# Designing a nanobody against a bacterial DUF480 domain-containing protein

Target sequence: KFAHRFCNTEFGNLQLTEQQRAIICLMLLRGPQTPGELRTRSNRLAEFNNVTEVESALNALISAEHVIKHPREPGKRESRYSHLFADPQSAI

Starting nanobody, numbered sequentially like the target: QVQLVESGGGLVQPGRSLRLSCAASGYLASYPYVAWYRQAPGKQRELVASIYRGYGAYYADSVKGRFTISRDNGKNTVYLQMNSLKPEDTAVYYCNVGGPKYWGQGTQVTVSS

Folding the sequences together gives this model.
């Protein structure tokens, strides 16, 4: 339900860019993701010219305390990132 | 706003166990991310363990197999069970909820013979 509200622009008041909103939406729907996964999965939500643009948007979200970067797992090329929004549904 | 208070630190001999607690004000269950960090004198703060809901627990290589992070949302508390303690585990341990925004004051753990 929280993800539906976000995808329906509930977070419009947070002044997120279109790229940043797409990233958060994908994380709410699918959980932790790499920059490559976010780029591949975002094609209807926002345009990223390359993975570097995804990483830039992620860095802005980290600075805004909306996203955290997980430690890179051994043998993996990229780190995963997750949203930090509180989830009211977890109260149940 | 979340306020965090760590407890359970102390002086112990190598090989012993301690259980750290982190009491949260506010509604811990709303936050998908909880973690323990530590900082030894003269070193940078390092991630020890974390839980992200749905993703599982992460442990630093230096503590894997010896430490267990857990959370009890009903008691609004995050725990770190530390077994087989080594002198290298000596540090101030900090609880973290919601990413970099909410930190506790820390609790000292000293492991020495």
């Amino acid at each position: 339900k929280f993800a539906h509200r976000f995808c329906n622009t509930e977070f419009g008041n947070l002044q997120l860019t279109e790229q940043q909103r797409a990233i958060i939406c994908l994380m709410l729907l699918r959980g932790p993701q790499t920059p490559g996964e976010l780029r591949t999965r975002s094609n209807r939500l926002a345009e990223f010219n390359n993975v570097t643009e995804v990483e830039s948007a992620l860095n802005a979200l980290i600075s805004a305390e909306h996203v955290i970067k997980h430690p890179r797992e051994p043998g993996k090329r990229e780190s995963r990132y997750s949203h930090l929004f509180a989830d009211p549904q977890s109260a149940i | 706003q979340v306020q965090l208070v760590e407890s359970g630190g102390g002086l112990v001999q190598p090989g012993r166990s301690l259980r750290l607690s982190c009491a949260a004000s506010g509604y811990l269950a709303s936050y998908p991310y909880v973690a323990w960090y530590r900082q030894a004198p003269g070193k940078q703060r390092e991630l020890v363990a974390s839980i992200y809901r749905g993703y599982g627990a992460y442990y630093a290589d230096s503590v894997k197999g010896r430490f267990t992070i857990s959370r009890d949302n009903g008691k609004n508390t995050v725990y770190l069970q530390m077994n087989s303690l080594k002198p290298e585990d000596t540090a101030v341990y900090y609880c973290n909820v919601g990413g970099p925004k909410y930190w506790g004051q820390g609790t000292q753990v000293t492991v020495s013979s």

All structures and changes in binding described here are computed predictions, not measurements.

## 1. Position 33

The binder's Y33, in CDR1, rests against the target's I68 and L84. Might a mutant with Y to F at position 33 be expected to bind more poorly than the parent sequence, the best design so far?

Yes, poorer binding is expected, so the parent sequence stays. The mutant cannot be placed reliably on the target. Only a hydroxyl is removed, and the tyrosine's contacts do not explain why that matters.

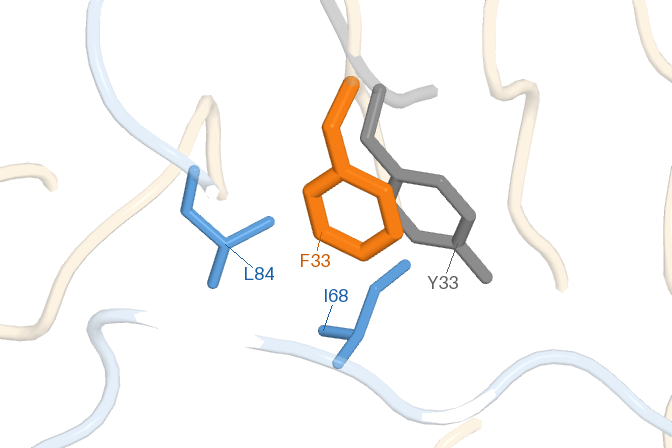
Y to F at position 33 beside target I68 and L84, with the old side chain gray, the new one orange and target residues blue. The close-ups each come from a single predicted structure, whose polar contacts are dashed; the text goes by what most predictions agree on, which may be fewer bonds.

## 2. Position 52

Y52, in the binder's CDR2, touches target H70 and S82 and hydrogen-bonds to the backbone of H83. Would the binder bind better or worse after Y to L at position 52?

Worse, the prediction suggests, with no dependable binding arrangement. Leucine is shorter and its side chain cannot hydrogen-bond, which probably costs the link to H83.

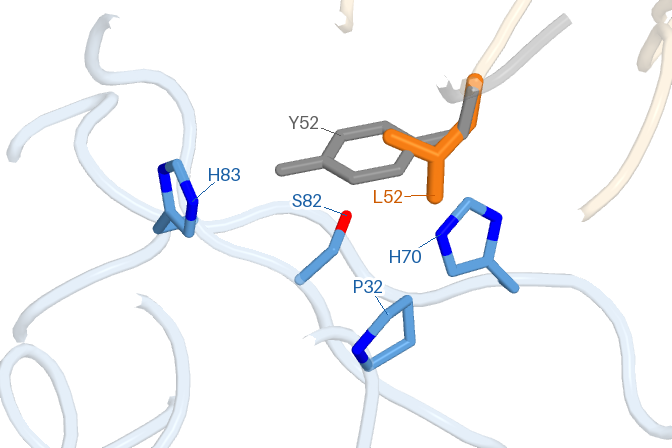
Y to L at position 52, near target H70, S82 and H83.

## 3. Position 55

The binder's Y55, also in CDR2, lies against target P32 and H70. Is binding gained or reduced with Y to R at position 55?

Reduced, by prediction, and the mutant's placement is uncertain. A flexible, charged side chain may cover those two rings less well than tyrosine does.

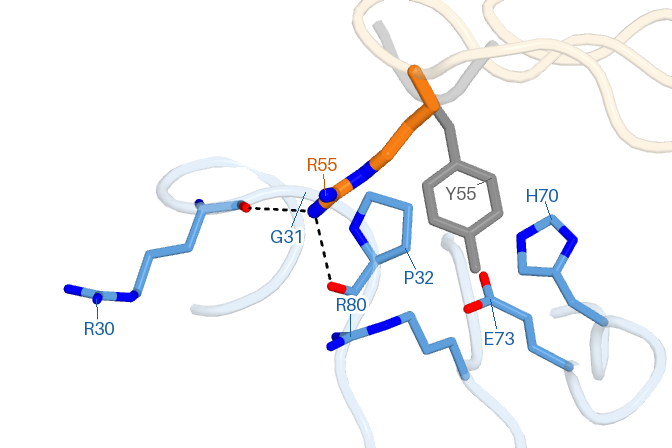
Y to R at position 55, near target P32, H70, E73 and R80.

## 4. Position 32

The binder's own P32, in CDR1, only grazes target H83 and F85. Would P to A at position 32 disrupt binding?

Yes, predicted binding weakens, and no convincing complex forms. With so little contact to lose, the proline may matter because it stiffens the loop.

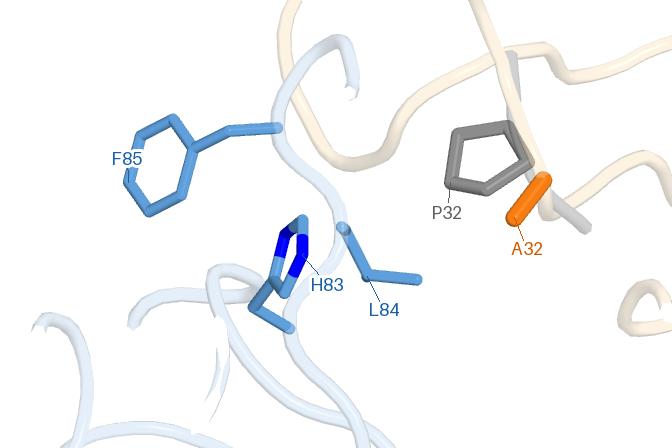
P to A at position 32, near target H83, L84 and F85.

## 5. Positions 30, 52 and 55

Binder S30, in CDR1, makes a backbone-to-backbone hydrogen bond with target D87, while Y52 and Y55 both touch target H70. Can you tell whether S to N at position 30, Y to H at 52 and Y to V at 55 damage the interface?

Yes, predicted binding suffers, and the mutant finds no clear seat. Shrinking both tyrosines is a plausible cause, but the swaps cannot be judged separately.

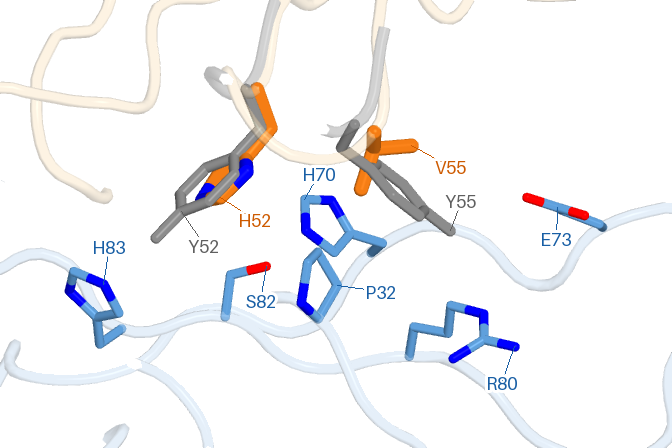
Y to H at position 52 and Y to V at 55, near target P32, H70 and H83.

## 6. Position 98

G98, in the binder's CDR3, brushes target L84. Might the mutant with G to A at position 98 be expected to bind more poorly?

Yes, weaker binding is expected, with no trustworthy placement. The loop may need glycine's backbone freedom or lack room for a methyl group.

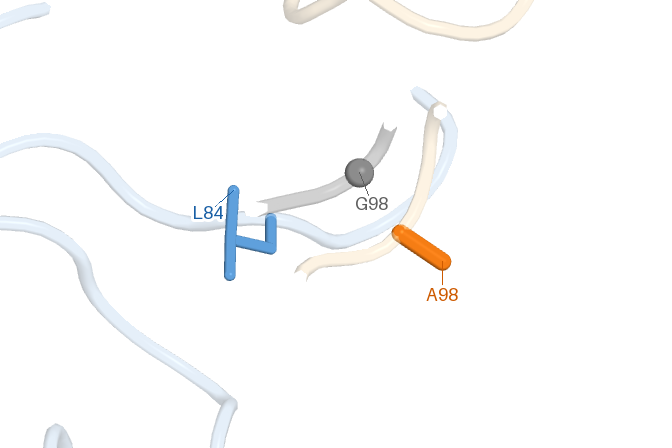
G to A at position 98, beside target L84.

## 7. Position 52

Binder Y52 combines contact at target H70 and S82 with its hydrogen bond to H83. Would binding be better or worse after Y to F at position 52?

Worse, apparently, and the modelled complex is unreliable. Since the ring survives, the hydroxyl and its bond to the target's backbone look important.

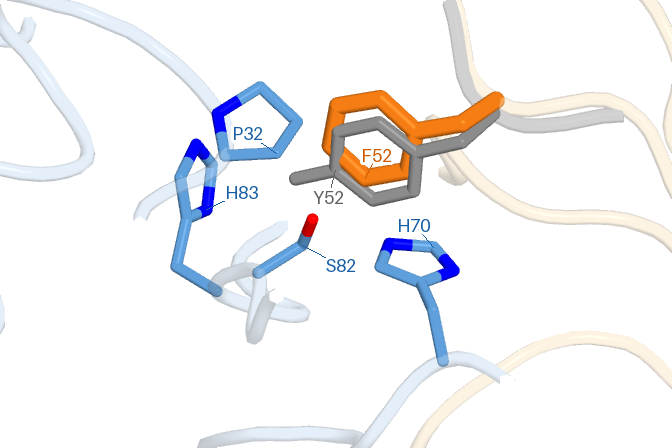
Y to F at position 52, overlaid on the parent complex near target H70, S82 and H83.

## 8. Position 52

Y to N at position 52 puts a small amide in place of the binder ring that reaches target H70, S82 and H83. Is binding gained or reduced?

Reduced, in the prediction, without a settled arrangement. Asparagine can hydrogen-bond but is probably too short. Together, these mutants suggest that the parent sequence uses both tyrosine's reach and its polar tip.

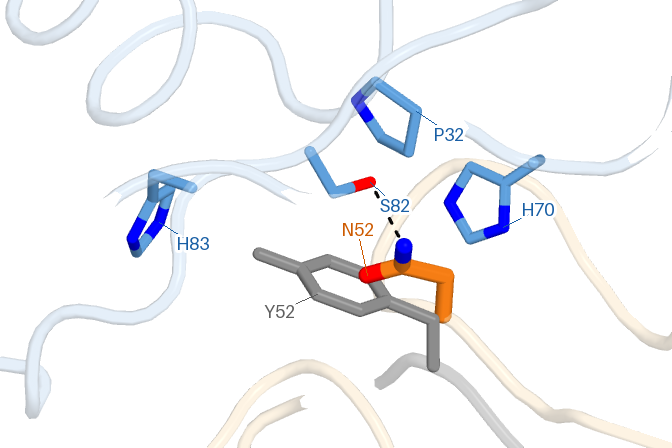
Y to N at position 52, near target H70, S82 and H83.

## 9. Positions 29, 32 and 100

In the binder, A29 of CDR1 hydrogen-bonds through its backbone to target S90, P32 grazes H83 and F85, and P100 of CDR3 skims E65. Would A to S at position 29, P to A at 32 and P to E at 100 disrupt binding?

Yes, binding is predicted to drop, and the placement is doubtful. The swap at 32 is already unfavorable alone, and a glutamate near target E65 could add repulsion.

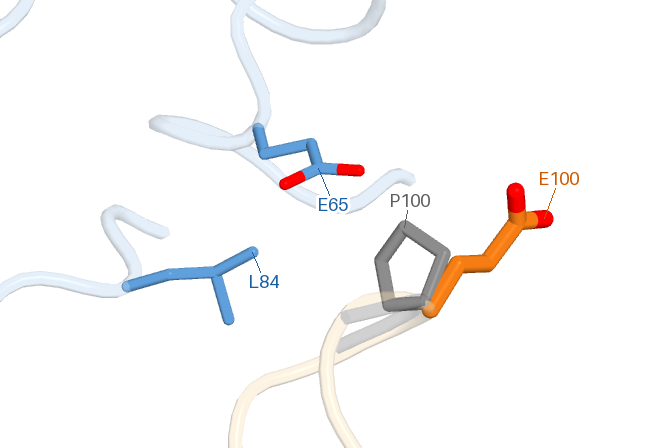
P to E at position 100, overlaid on the parent complex near target E65 and L84.

## 10. Position 55

Y to G at position 55 removes the binder side chain that covers target P32 and H70. Would you say this damages the interface?

Yes, modelled binding suffers, and no credible complex emerges. As with arginine, losing the aromatic surface is the likely reason.

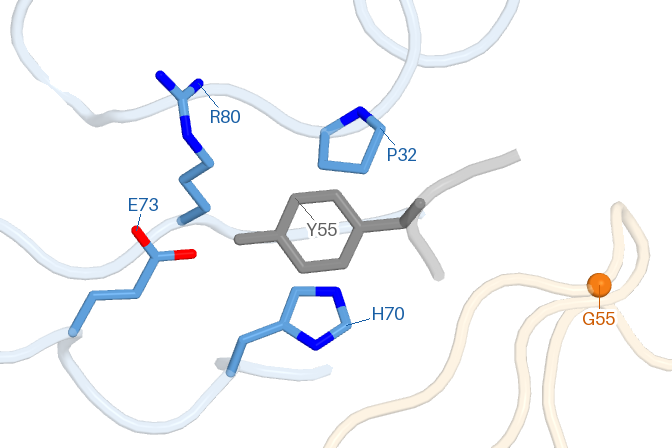
Y to G at position 55, overlaid on the parent complex near target P32 and H70.

## 11. Positions 30, 99 and 101

Binder S30 pairs backbones with target D87, while in CDR3, G99 brushes L84 and K101 leans on E65. Might a mutant with S to R at position 30, G to S at 99 and K to R at 101 be expected to bind more poorly?

No, it is predicted to bind far better, and it becomes the parent sequence. The binder shifts on the target. Its R30 keeps the backbone pairing, adds a hydrogen bond to D87's backbone and lies along A86 and Q89. S99 hydrogen-bonds to H66, pairs backbones with L84 and nestles against those residues and F85. R101 forms a salt bridge with E65.

Both loops appear better anchored, though no single swap can take the credit.

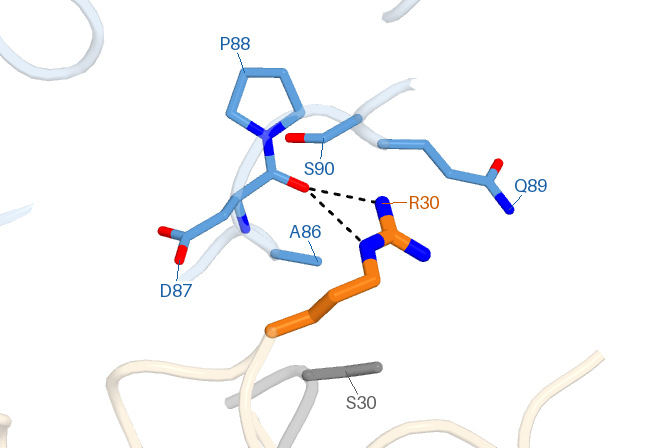
S to R at position 30, near target A86, D87 and Q89.

## 12. Positions 33, 98 and 99

Binder Y33 rests on target I68 and L84, G98 brushes L84, and S99 bonds to H66 and L84. Would binding be better or worse after Y to R at position 33, G to L at 98 and S to G at 99?

Far worse, by prediction. The binder's R33 still touches I68 and L84, but L98 makes no lasting contact and G99 merely skims E65. P100 now meets E65, while R101 loses its salt bridge there. The disturbed CDR3 is the likeliest cause.

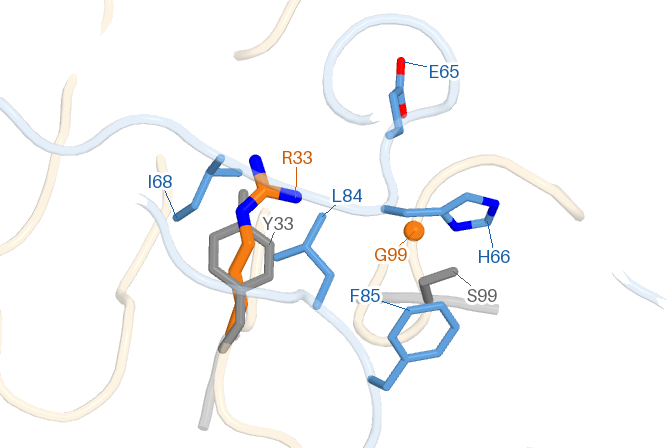
S to G at position 99 and Y to R at 33, near target H66, I68 and L84.

## 13. Position 53

R53, in the binder's CDR2, forms a salt bridge with target D87. Is binding gained or reduced with R to Y at position 53?

Reduced, according to the prediction. The tyrosine reaches target I92, but that contact apparently cannot replace the charge pair.

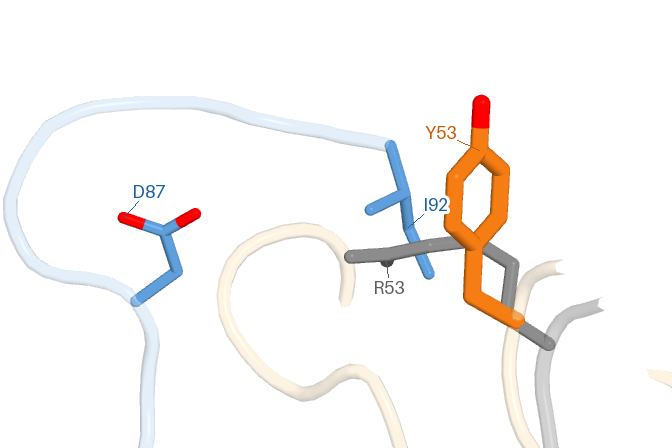
R to Y at position 53, near target D87 and I92.

## 14. Positions 52, 53 and 55

Binder Y52 now touches target I68, H70, S82 and L84 and bonds to H83's backbone. R53 pairs with D87, and Y55 touches H70. Would Y to Q at position 52, R to Y at 53 and Y to T at 55 disrupt binding?

Yes, predicted binding falls sharply, with no reliable placement. CDR2 gives up its original rings and its positive charge together, probably compounding the losses.

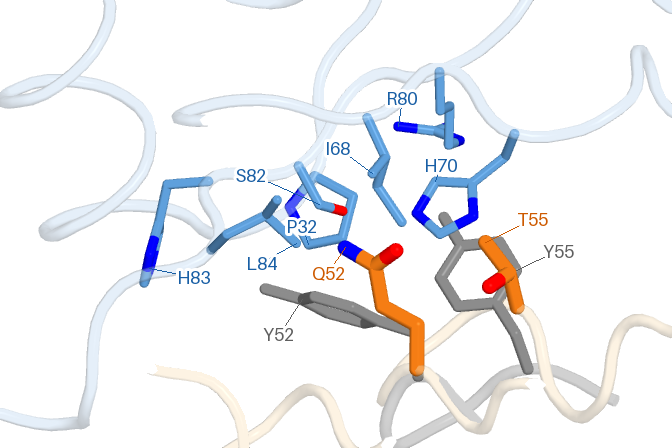
Y to Q at position 52 and Y to T at 55, overlaid on the parent complex near target I68, H70 and H83.

## 15. Positions 33, 55 and 99

Binder Y33 touches target I68 and L84, Y55 touches H70, and S99 bonds to H66 and L84. Can you tell whether Y to F at position 33, Y to R at 55 and S to G at 99 damage the interface?

Yes, binding is expected to suffer badly, and no clear complex forms. The first two swaps are each unfavorable in the starting design, and glycine lacks the hydroxyl that presumably holds H66.

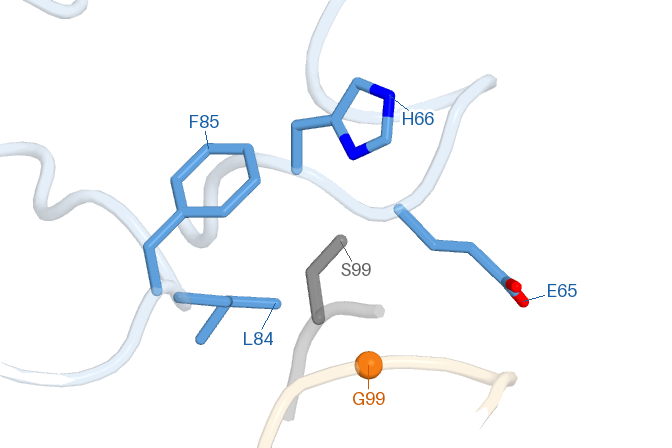
S to G at position 99, overlaid on the parent complex near target H66, L84 and F85.

## 16. Positions 30, 32 and 99

Binder R30 grips target A86, D87 and Q89, P32 grazes F85 through D87, and S99 holds H66 and L84. Might a mutant with R to S at position 30, P to L at 32 and S to A at 99 be expected to bind more poorly?

Yes, much poorer binding is expected, and the placement is uncertain. CDR1 and CDR3 may both lose their anchoring, but the blame cannot be divided.

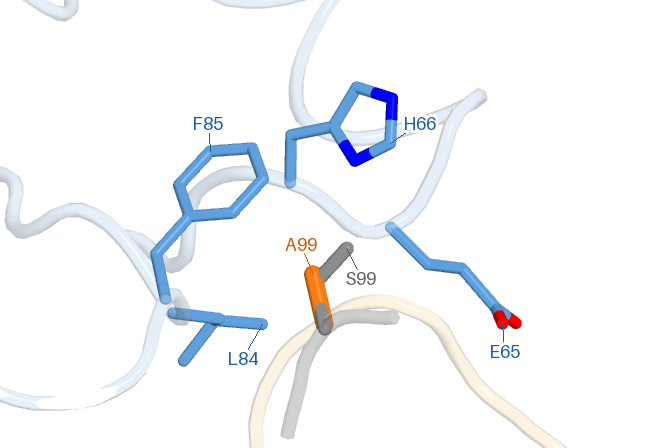
S to A at position 99, near target H66, L84 and F85.

## 17. Position 53

Binder R53 offsets the negative charge of target D87. Would binding be better or worse after R to V at position 53?

Worse, the prediction indicates. Valine keeps no consistent contact with the target. Two uncharged replacements now point to the value of the salt bridge.

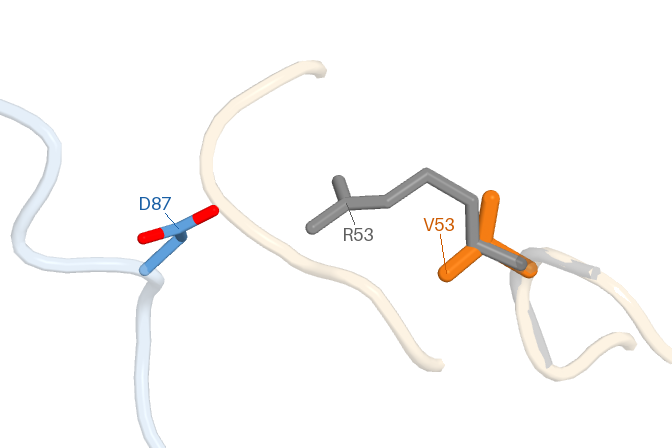
R to V at position 53, near target D87.

## 18. Position 33

The ring of binder Y33 sits against target I68 and L84. Is binding gained or reduced with Y to T at position 33?

Gained, by prediction, and this mutant becomes the parent sequence. T33 still touches L84 and hydrogen-bonds to H83's backbone. The binder shifts, bringing its P32 against H83 and D87 and its framework L47 against I68. Its Y52 lets go of I68, H70 and the bond to H83.

Threonine seems to take over that backbone bond, which phenylalanine could not do, and its small size may allow the new fit.

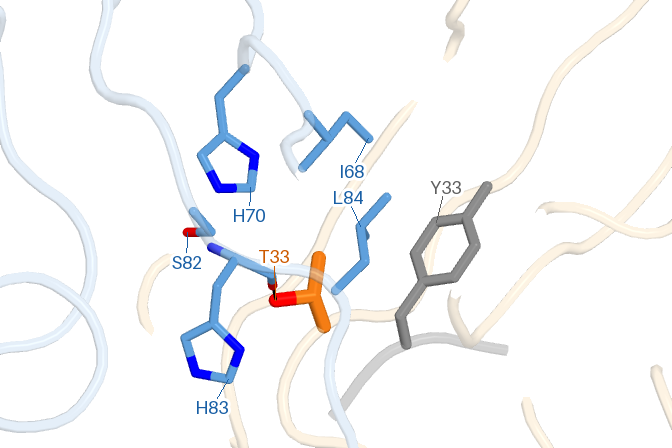
Y to T at position 33, near target I68, H83 and L84.

## 19. Positions 30, 31 and 53

Binder R30 bonds to target D87 and lies along A86, Q89 and I92. Y31, in CDR1, rests on A86, and R53 pairs with D87. Would R to S at position 30, Y to T at 31 and R to V at 53 disrupt binding?

Yes, predicted binding is far weaker. The binder's S30 keeps the backbone pairing but touches only D87, T31 hardly reaches A86, V53 makes no stable contact, and P32 leaves D87. Binder Y52 gains a hydrogen bond to target H83, and Y55 one to the backbone of the target's R30. These apparently cannot offset the looser hold around D87.

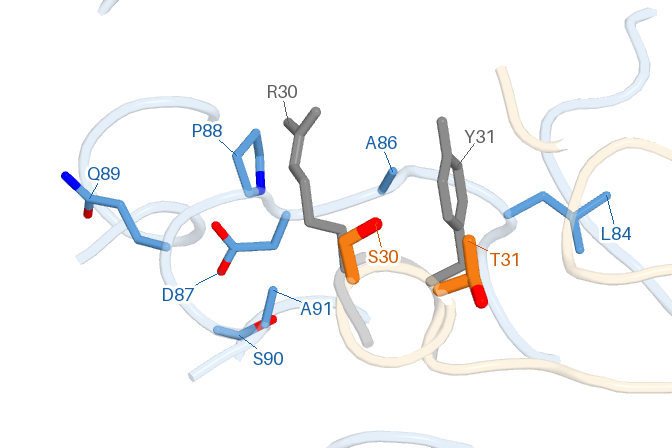
R to S at position 30 and Y to T at 31, near target A86, D87 and Q89.

## What the target wants

The best design is mutant 18: QVQLVESGGGLVQPGRSLRLSCAASGYLARYPTVAWYRQAPGKQRELVASIYRGYGAYYADSVKGRFTISRDNGKNTVYLQMNSLKPEDTAVYYCNVGSPRYWGQGTQVTVSS

It carries S to R at position 30, Y to T at 33, G to S at 99 and K to R at 101. It is predicted to bind far better than the starting design, with moderate confidence in the modelled interface.

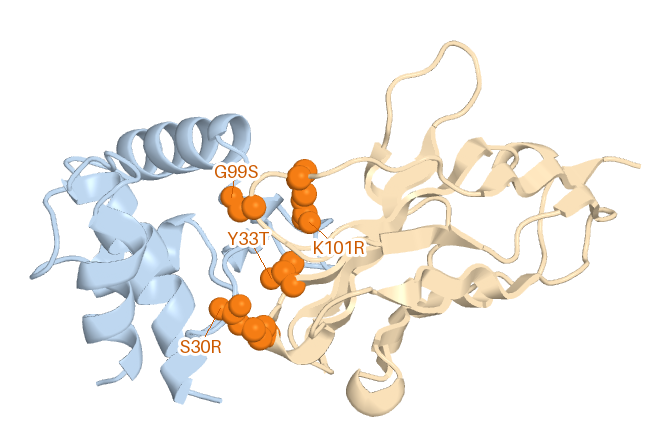
The final complex, with the target pale blue, the binder pale orange and side chains that differ from the start as orange spheres.

The predictions favor a binder that follows the target from H83 to Q89 and bonds to its backbone. Small hydroxyl side chains suit binder positions 33 and 99, with threonine reaching H83 and serine holding E65, H66 and L84. Arginine suits position 53 for its salt bridge to D87. Arginines at 30, along A86 to I92, and at 101, against E65 and L84, also fit, although they arrive together with S99 and are never tested alone.

Around this core, binder Y31 covers target A86, Y52 covers target G31 and P32, and L47, S50 and Y58 gather around target H70. The predictions argue against removing the charge at 53 or stripping the hydroxyl from 99, the latter seen only in combined swaps. Judging from the starting design, they also favor keeping the binder's tyrosines at 52 and 55, its proline at 32 and its glycine at 98.